Interviewer: The target is a glutaredoxin domain-containing protein from Chloroflexota: MPLTLVMINRTSGCPQSTLARRILDDLGVDYVEQHYDVDPAVRERLLRWTGFLSIPTLYVADGDPAQPISPPEPITPGTSPRGIDRGSMLTEPSTDQLLAWLRKHGLTRASEWVLG

The starting binder is an antibody Fv: VH: EVQLQESGPSLVKPSQTLSLTCSVTGDSDSRLRQSWIRKFPGNKLEYMGYINLNGITYYHPSLKSRISITRDTSKNQYYLQLNSVTTEDTATYYCARGGLHYWGQGTSVTVSS VL: DIVLTQSPATLSVTPGDSVSLSCRASQSVDDRLHWYQQKSHESPRLLIKYATTLLSGIPSRFSGSGSGTDFTLSINSVETEDFGMYFCQQEKQKLYTFGGGTKLEIK

Co-folded model of the target and the binder:
């Protein structure tokens, strides 16, 4: 079953989401974008998964973009999911964290990224 | 440096299948999406579709019934097949890699009786 | 489909002139607008990504501006090697579309 990469962000500008989008676009990684400021169901799932409205939040699904392929690994309640590899899900990653996570899921071969 | 080269017939008869190959050489590039684009007489460019790292394809809706993009990763070759061609498919065909960072030289295909 | 309209269709200039090429999108593409150059008998060459970012190796006389629906490619002091076709392309949707091109030619 082919994996679907989903990225949750919002429609307005956000530096972290813009960087993640540029990395994905430049590397040719397919993804589905969801916007929590437009879709209440997306907002509810984002809050449930991260405890906040933390973006970008990326996850892998197996066809249904509302369902990660596995439940994200738990984190201590009230702590930030930032940069933590939760298996199917990754929130607010650095460039290196994003690349490592994408490689783990077979979505890229890149070990580094610079634009151009 | 990554280099791409298209190859295939320059003349195809109407109703036949156009088959083109894109051969990729040079350094491995992490930008592994492979695309096909064509340029019609009059300089109009049309994005035809792509195949990604995982073998998933996306096709231009107007071509979806006639197009197939495939690959042989062991040869680093990518293939375009366009069925049931007409004279309106006459164009220069390009393959491209990544977010269209690298383009082949293009191959001119004429569809004519 | 997102339609990209480039104007003018042709620019005739003398080397040393400064020029601006317009690309207008039928709906917002945010900053996901890219510029290509295609010289005679060559393949397209990517010049600018994300409206404003010059790729490595592109001369600094090229620049891009704009966001949303209105975009401009500028060439400060055109050189003889700059003559050819210029295309814009949007990456907002998977169905990438290209503008109709602007031909930059010697007067």
């Amino acid at each position: 079953m082919p994996l679907t990469l989903v990225m949750i962000n919002r429609t307005s500008g956000c530096p972290q989401s813009t960087l993640a989008r540029r990395i994905l676009d430049d590397l040719g990684v397919d993804y589905v974008e969801q916007h929590y400021d437009v879709d209440p169901a997306v907002r509810e799932r984002l809050l449930r998964w991260t405890g906040f409205l933390s973006i970008p939040t990326l996850y892998v699904a197996d066809g249904d973009p509302a369902q990660p392929i596995s439940p994200p690994e738990p984190i201590t309640p009230g702590t930030s999911p930032r940069g933590i590899d939760r298996g199917s899900m990754l929130t607010e990653p650095s460039t290196d964290q994003l690349l490592a996570w994408l490689r783990k899921h077979g979505l890229t071969r890149a070990s580094e990224w610079v634009l151009g | 440096e990554v280099q791409l080269q298209e190859s295939g017939p320059s003349l195809v008869k109407p109703s036949q299948t156009l088959s083109l190959t894109c051969s990729v050489t040079g350094d491995s590039d992490s930008r592994l999406r492979q695309s096909w684009i064509r340029k019609f007489p009059g300089n109009k460019l049309e994005y035809m579709g792509y195949i990604n790292l995982n073998g998933i394809t996306y096709y231009h809706p107007s071509l979806k019934s006639r197009i197939s993009i495939t690959r042989d990763t062991s040869k680093n070759q990518y293939y375009l097949q366009l069925n049931s061609v007409t004279t309106e498919d006459t164009a220069t065909y390009y393959c491209a890699r990544g977010g269209l960072h690298y383009w082949g030289q293009g191959t001119s295909v004429t569809v004519s009786s | 489909d997102i339609v990209l309209t480039q104007s003018p269709a042709t620019l005739s200039v003398t080397p040393g002139d400064s020029v601006s090429l317009s690309c207008r999108a039928s709906q917002s593409v945010d900053d996901r607008l890219h510029w290509y150059q295609q010289k005679s008998h060559e393949s397209p060459r990517l010049l600018i990504k994300y409206a404003t970012t010059l790729l490595s190796g592109i001369p600094s006389r090229f620049s891009g501006s704009g966001s949303g629906t209105d975009f401009t490619l500028s060439i400060n002091s055109v050189e003889t090697e700059d003559f050819g076709m210029y295309f814009c392309q949007q990456e907002k949707q998977k169905l990438y579309t290209f503008g109709g091109g602007t031909k930059l030619e010697i007067k």

Where do they meet?

Designer: Mainly along the target's stretch from Arg21 to Glu33, which includes the acidic Asp25, Asp26 and Asp30, and at loop residues between Gly106 and Gly116. H: and L: mark the binder's heavy and light chains, each numbered sequentially; unprefixed residues are the target's. All structures and effects on binding are a prediction model's presumably reasonable guesses, not measurements.

Interviewer: L:Glu91 lies against Asp25. Does L:E91I help, hurt, or do neither?

Designer: It is predicted to help, and becomes the best design so far. Isoleucine keeps the contact, and L:Tyr50 now reaches Asp26. The gain probably comes from removing repulsion between two acids.

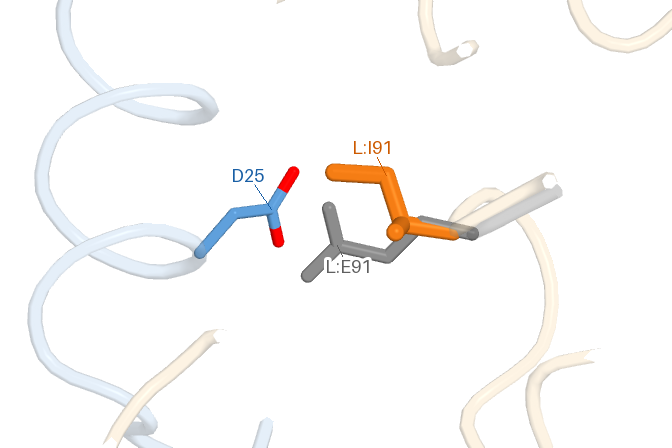
L:E91I beside Asp25, with the old side chain gray, the new one orange and the target blue. The close-ups each come from a single predicted structure, whose polar contacts are dashed; the text counts only contacts that most of the models share.

Interviewer: H:Leu32 starts out against Arg109. Would H:L32I make a stronger or weaker binder?

Designer: Neither; predicted binding is comparable, so leucine stays. Isoleucine only grazes Leu27, and other binder residues lose contact with Pro2, Leu27 and Ala110, apparently at little cost.

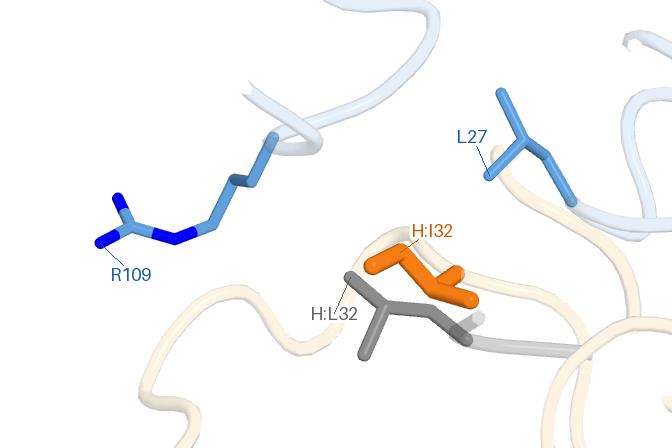
H:L32I with Leu27 and Arg109.

Interviewer: L:Arg32 lies against the like-charged Arg21, hydrogen-bonds to Tyr31 and pairs with Glu33. Is binding better after L:R32Y?

Designer: No, it is predicted to be far worse, with no reliable placement on the target. The salt bridge probably outweighs any repulsion from Arg21.

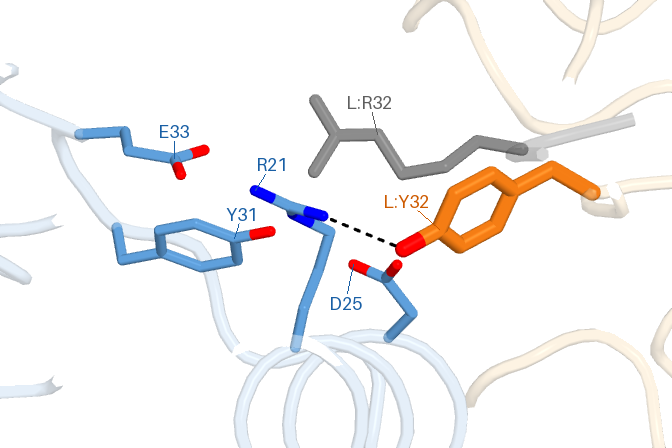
L:R32Y with Arg21, Asp25, Tyr31 and Glu33.

Interviewer: H:Arg33 and H:Asn52 bond to Asp30, while H:Asn54 brushes Gly106 and Leu107, and H:Gly99 brushes Asp25 and Asp26. What's the effect of H:R33Q + H:N52K + H:N54L + H:G99Y?

Designer: Strongly negative in the prediction, which leaves the pose uncertain. Replacing two partners of Asp30 may be responsible, as may crowding where glycine becomes tyrosine.

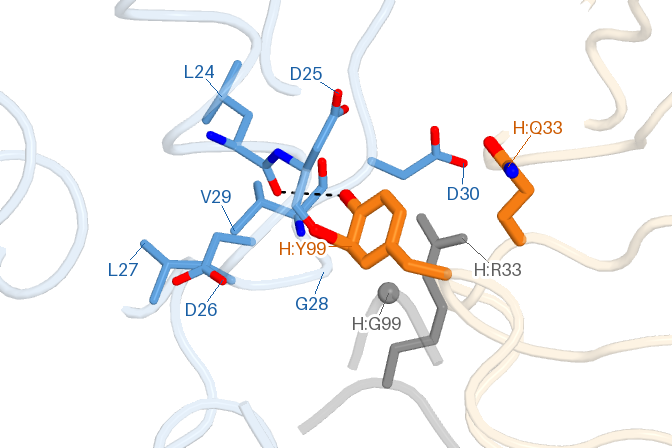
H:G99Y and H:R33Q with the target from Leu24 to Asp30.

Interviewer: H:Leu53 touches Leu107, H:Ile56 touches Pro2, L:Thr53 meets Leu115 and L:Ile91 meets Asp25. Tighter or looser after H:L53Y + H:I56K + L:T53E + L:I91S?

Designer: Much looser, as modelled, and no dependable complex emerges. Four packing contacts are altered together, so none can be singled out.

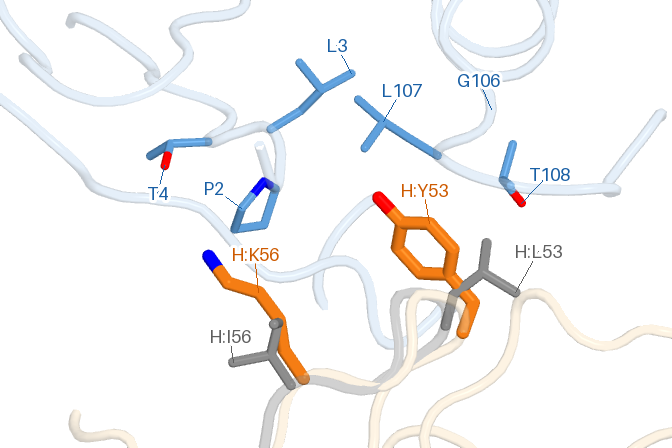
H:L53Y and H:I56K with Pro2, Leu3 and Leu107.

Interviewer: L:Asp31 forms a salt bridge with Arg22, and L:Thr53 rests on Leu115. How do you rate L:D31E + L:T53S?

Designer: Neutral by prediction, so the candidate isn't kept. Glutamate preserves the bridge, serine only skims Arg22 and Leu115, and H:Ile56 leaves Pro2. That packing seems dispensable.

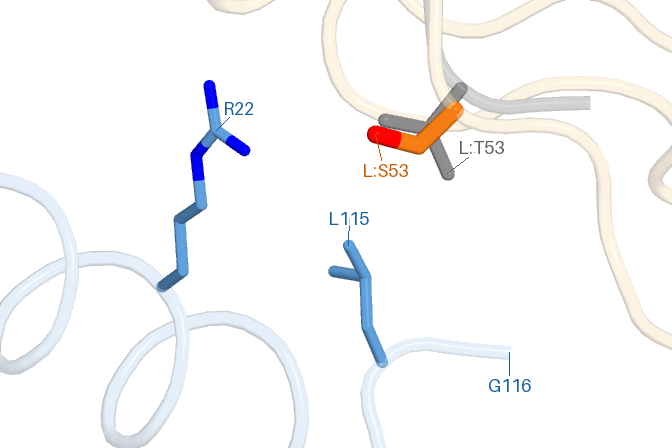
L:T53S with Arg22, Leu115 and Gly116.

Interviewer: L:Tyr50 lies against Arg22, Asp26 and Leu115, hydrogen-bonding to Asp26 and the Arg22 backbone. Stronger or weaker with L:Y50I?

Designer: Far weaker, the model suggests, without settling on a pose. Isoleucine is shorter and cannot make those hydrogen bonds, which likely matters.

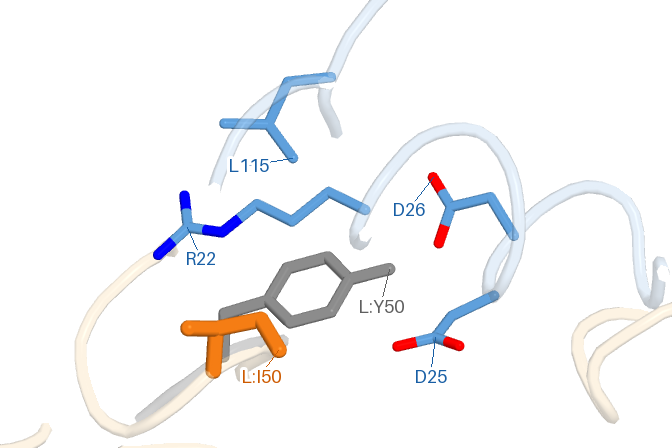
L:Y50I with Arg22, Asp26 and Leu115.

Interviewer: Is binding better after changing Arg22's salt-bridge partner alone, with L:D31E?

Designer: Not better; it is predicted to be about the same, and aspartate stays. The bridge persists, so either length of acid seems to serve.

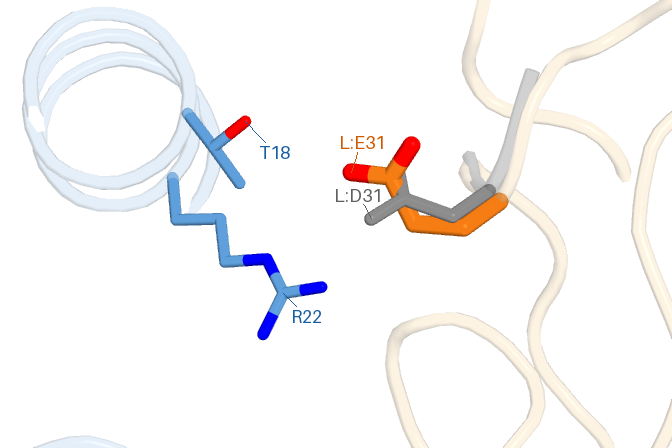
L:D31E with Thr18 and Arg22.

Interviewer: What's the effect of H:N52E + H:H101K + L:D31H + L:T53L? The old residues contact Asp30, Asp26, Arg22 and Leu115, respectively.

Designer: The computed effect is very negative, with no trustworthy arrangement. An acid beside Asp30 and the loss of Arg22's acidic partner are plausible causes, though neither is isolated.

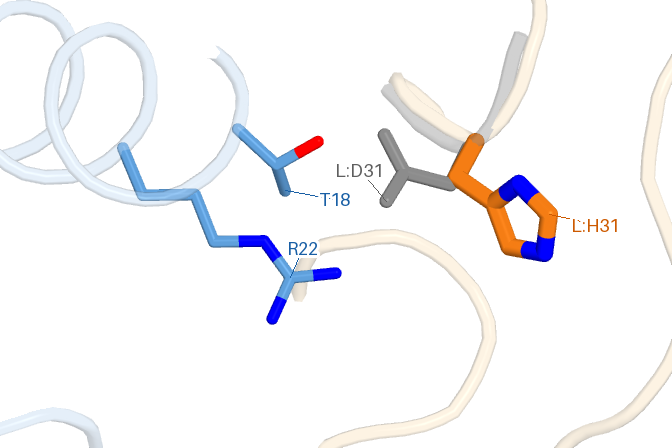
L:D31H with Thr18 and Arg22.

Interviewer: H:Asp27 has no consistent contact. H:Asn52 bonds to Asp30, L:Tyr50 to Arg22 and Asp26, and L:Lys94 to the Tyr31 backbone. Tighter or looser after H:D27Y + H:N52K + L:Y50K + L:K94H?

Designer: Far looser is the expectation, and the docking is unclear. Three hydrogen-bonding residues change, and lysine at L:50 may repel Arg22.

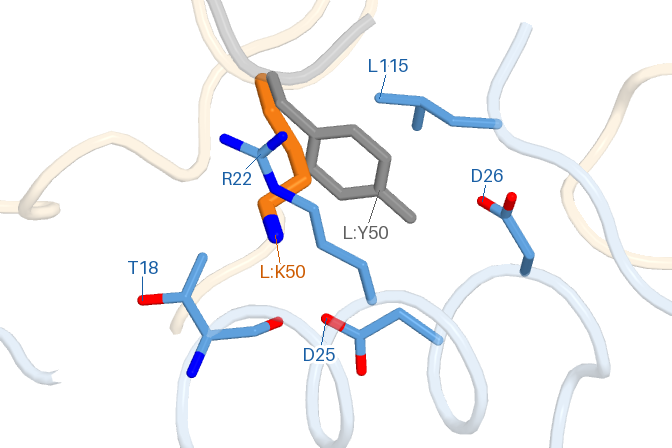
L:Y50K with Arg22, Asp25 and Asp26.

Interviewer: Back to L:Thr53, on Leu115. Does L:T53L alone help or hurt?

Designer: Neither, in the model, so it is set aside. Leucine touches Leu115 while L:Tyr50 loses that contact, perhaps an even trade.

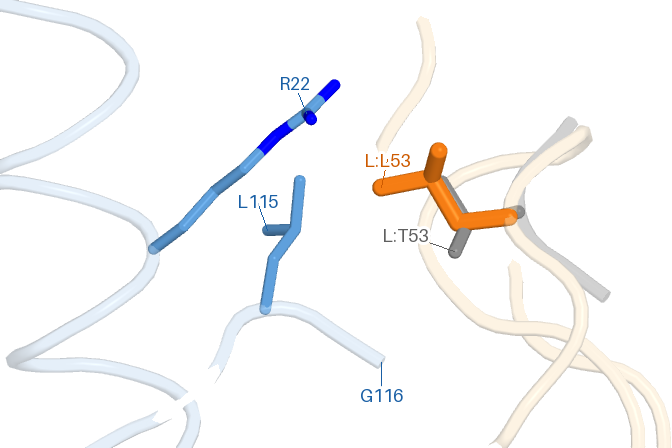
L:T53L with Arg22, Leu115 and Gly116.

Interviewer: Would L:Y50N, replacing the ring against Arg22 and Asp26, give a stronger or weaker binder?

Designer: A much weaker one by prediction, with no convincing pose. Asparagine can hydrogen-bond, but probably lacks the reach and packing surface.

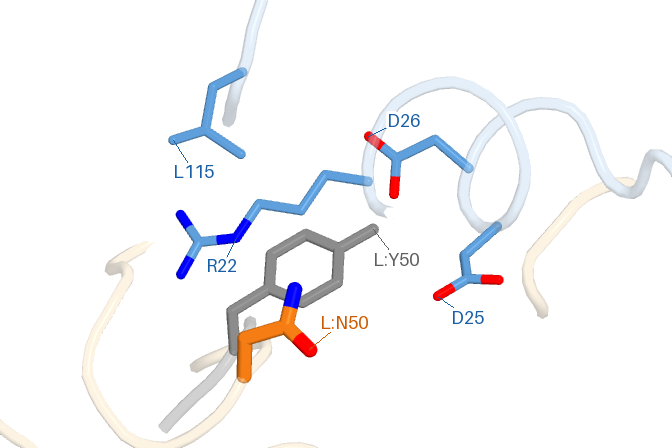
L:Y50N with Arg22, Asp26 and Leu115.

Interviewer: H:Ile56 touches Pro2, L:Arg32 pairs with Glu33, L:Tyr50 spans Arg22 and Asp26, and L:Leu55 grazes Gly116. Is binding better after H:I56K + L:R32Q + L:Y50W + L:L55Q?

Designer: No, predicted binding is far worse, and the placement is unresolved. L:Arg32 and L:Tyr50 are the likeliest losses, since each is sensitive alone, but tryptophan can't be judged separately.

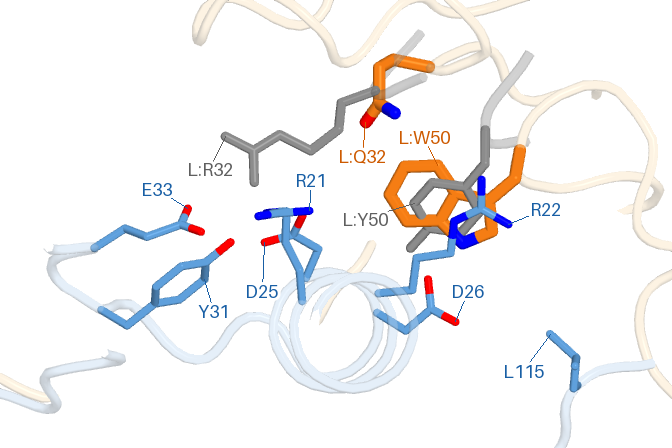
L:Y50W and L:R32Q with Arg21, Arg22, Asp26 and Glu33.

Interviewer: What's the effect of L:Y50M, at the tyrosine bonded to Arg22 and Asp26?

Designer: Sharply negative, as computed. Methionine touches both residues without the hydrogen bonds, and the binder shifts. The heavy chain gains contacts with Leu3, Gly106 and Arg109, but loses packing on Leu27 and Ala110 and the bond from H:Tyr50 to Asp30. Packing alone seems insufficient at L:50.

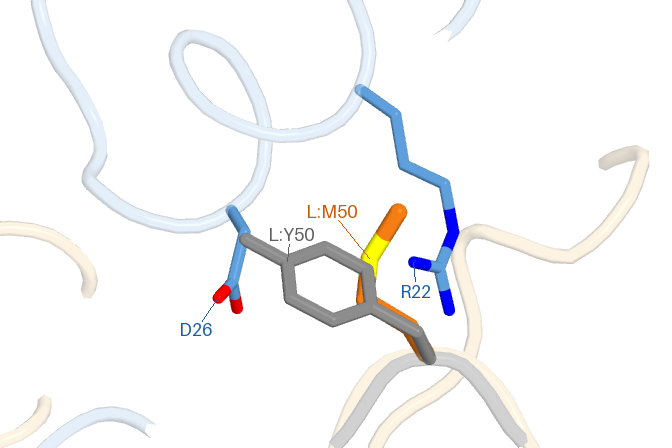
L:Y50M with Arg22 and Asp26.

Interviewer: Tighter or looser after L:Y50E, between those same neighbours?

Designer: Far looser in the prediction, with no clear binding mode. Glutamate might attract Arg22, but it lacks the ring and probably repels Asp26.

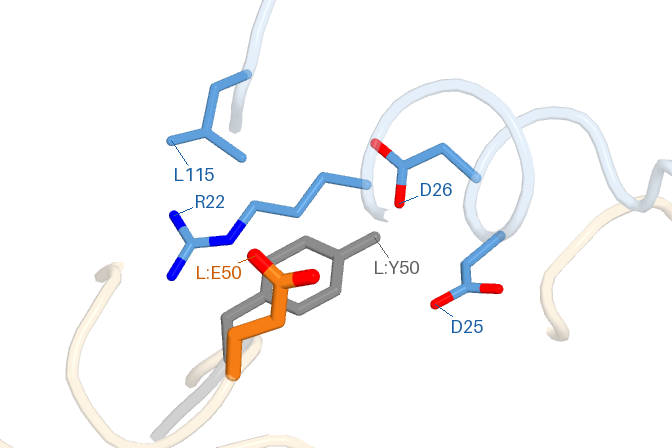
L:Y50E with Arg22, Asp25 and Asp26.

Interviewer: H:Arg31 lies on Asp26 and Leu27, bonding to the Asp26 backbone, and H:Leu53 touches Leu107. Does H:R31M + H:L53Q help or hurt?

Designer: It is predicted to help, and both join L:E91I in the best design so far. Methionine lightly contacts Gly106 through Arg109, while glutamine meets Val29 and bonds to the Asp30 backbone. H:Asp29 gains hydrogen bonds to Thr108 and the backbones of Arg109 and Ala110. These bonds probably outweigh lost packing on Ala110 and Leu115, though neither mutation can take sole credit.

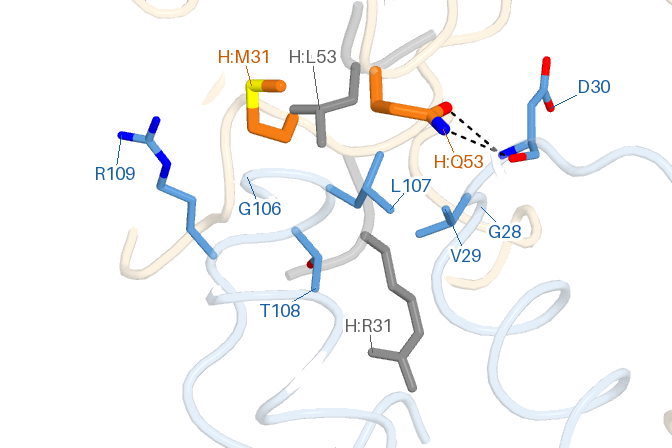
H:R31M + H:L53Q with Val29, Asp30 and Gly106 through Arg109.

Interviewer: L:Thr53 now just brushes Arg22. Stronger or weaker with L:T53D?

Designer: Neither; modelled binding is comparable, so threonine stays. Aspartate forms a salt bridge with Arg22, while H:Asp29 loses its bond to Ala110. The two may cancel.

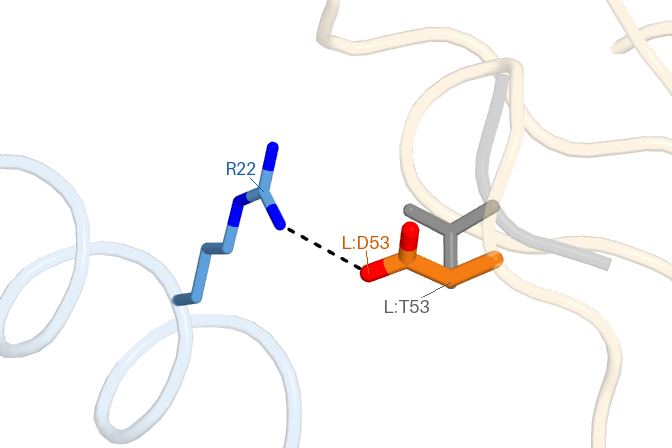
L:T53D with Arg22.

Interviewer: H:Met31 skims Gly106 through Arg109, H:Leu32 rests on Leu27, and H:Gln34 and H:Thr57 make no lasting target contact. Is binding better after H:M31L + H:L32I + H:Q34K + H:T57S?

Designer: Better, yes, by prediction, and all four are kept. H:Leu31 settles against Gly106, Thr108 and Arg109, H:Ile32 touches Leu27 and Thr108, and L:Leu55 meets Gly116. H:Lys34 and H:Ser57 still lack regular contacts. Closer packing on the loop is a plausible reason, but H:L32I alone is neutral in the earlier design, so credit belongs to the set.

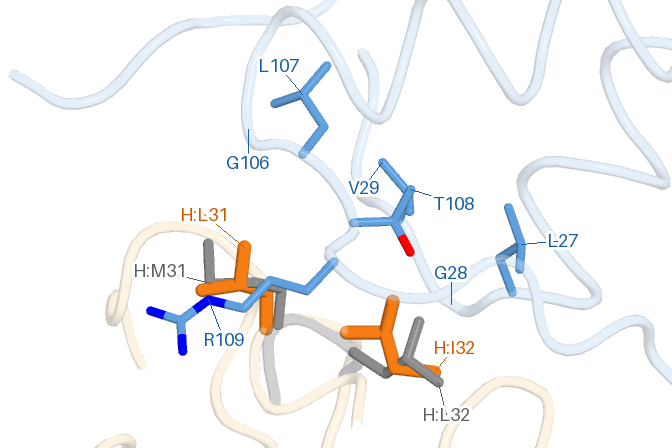
H:M31L and H:L32I with Leu27, Gly106, Thr108 and Arg109.

Interviewer: Which candidate is best overall?

Designer: That one, predicted to bind far better than the start. It carries H:R31L + H:L32I + H:Q34K + H:L53Q + H:T57S + L:E91I: VH: EVQLQESGPSLVKPSQTLSLTCSVTGDSDSLIRKSWIRKFPGNKLEYMGYINQNGISYYHPSLKSRISITRDTSKNQYYLQLNSVTTEDTATYYCARGGLHYWGQGTSVTVSS VL: DIVLTQSPATLSVTPGDSVSLSCRASQSVDDRLHWYQQKSHESPRLLIKYATTLLSGIPSRFSGSGSGTDFTLSINSVETEDFGMYFCQQIKQKLYTFGGGTKLEIK

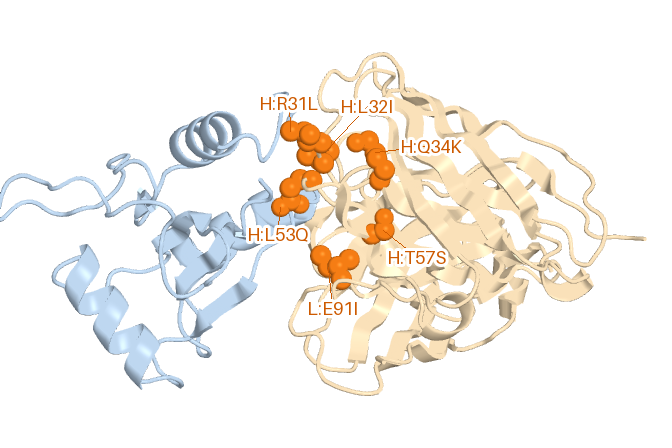
The final complex, with the target pale blue, the binder pale orange and changed side chains as orange spheres.

Interviewer: What does this target want from a binder?

Designer: At the helix, the predictions favor tyrosine at L:50, which both packs and hydrogen-bonds across Arg22 and Asp26. Around it they favor complementary charges: L:Arg32 for Asp25 and Glu33, and either acid at L:31 for Arg22. L:Lys49 pairs with Asp26, though it is never varied. Beside Asp25, L:91 does better as isoleucine than as glutamate.

Asp30 is held by H:Arg33, H:Tyr50, H:Asn52 and H:Gln53, suggesting a need for hydrogen-bond donors there. The loop around Thr108 appears to suit branched hydrophobic residues at H:31 and H:32, with H:Asp29 supplying hydrogen bonds. Both readings rest on modelled contacts and combined mutations.

The predictions argue against replacing L:Tyr50 or L:Arg32, placing acids beside the target's aspartates and, less certainly, disturbing Asp30's partners. L:53 tolerates several side chains, but even a new salt bridge there brings no clear predicted gain.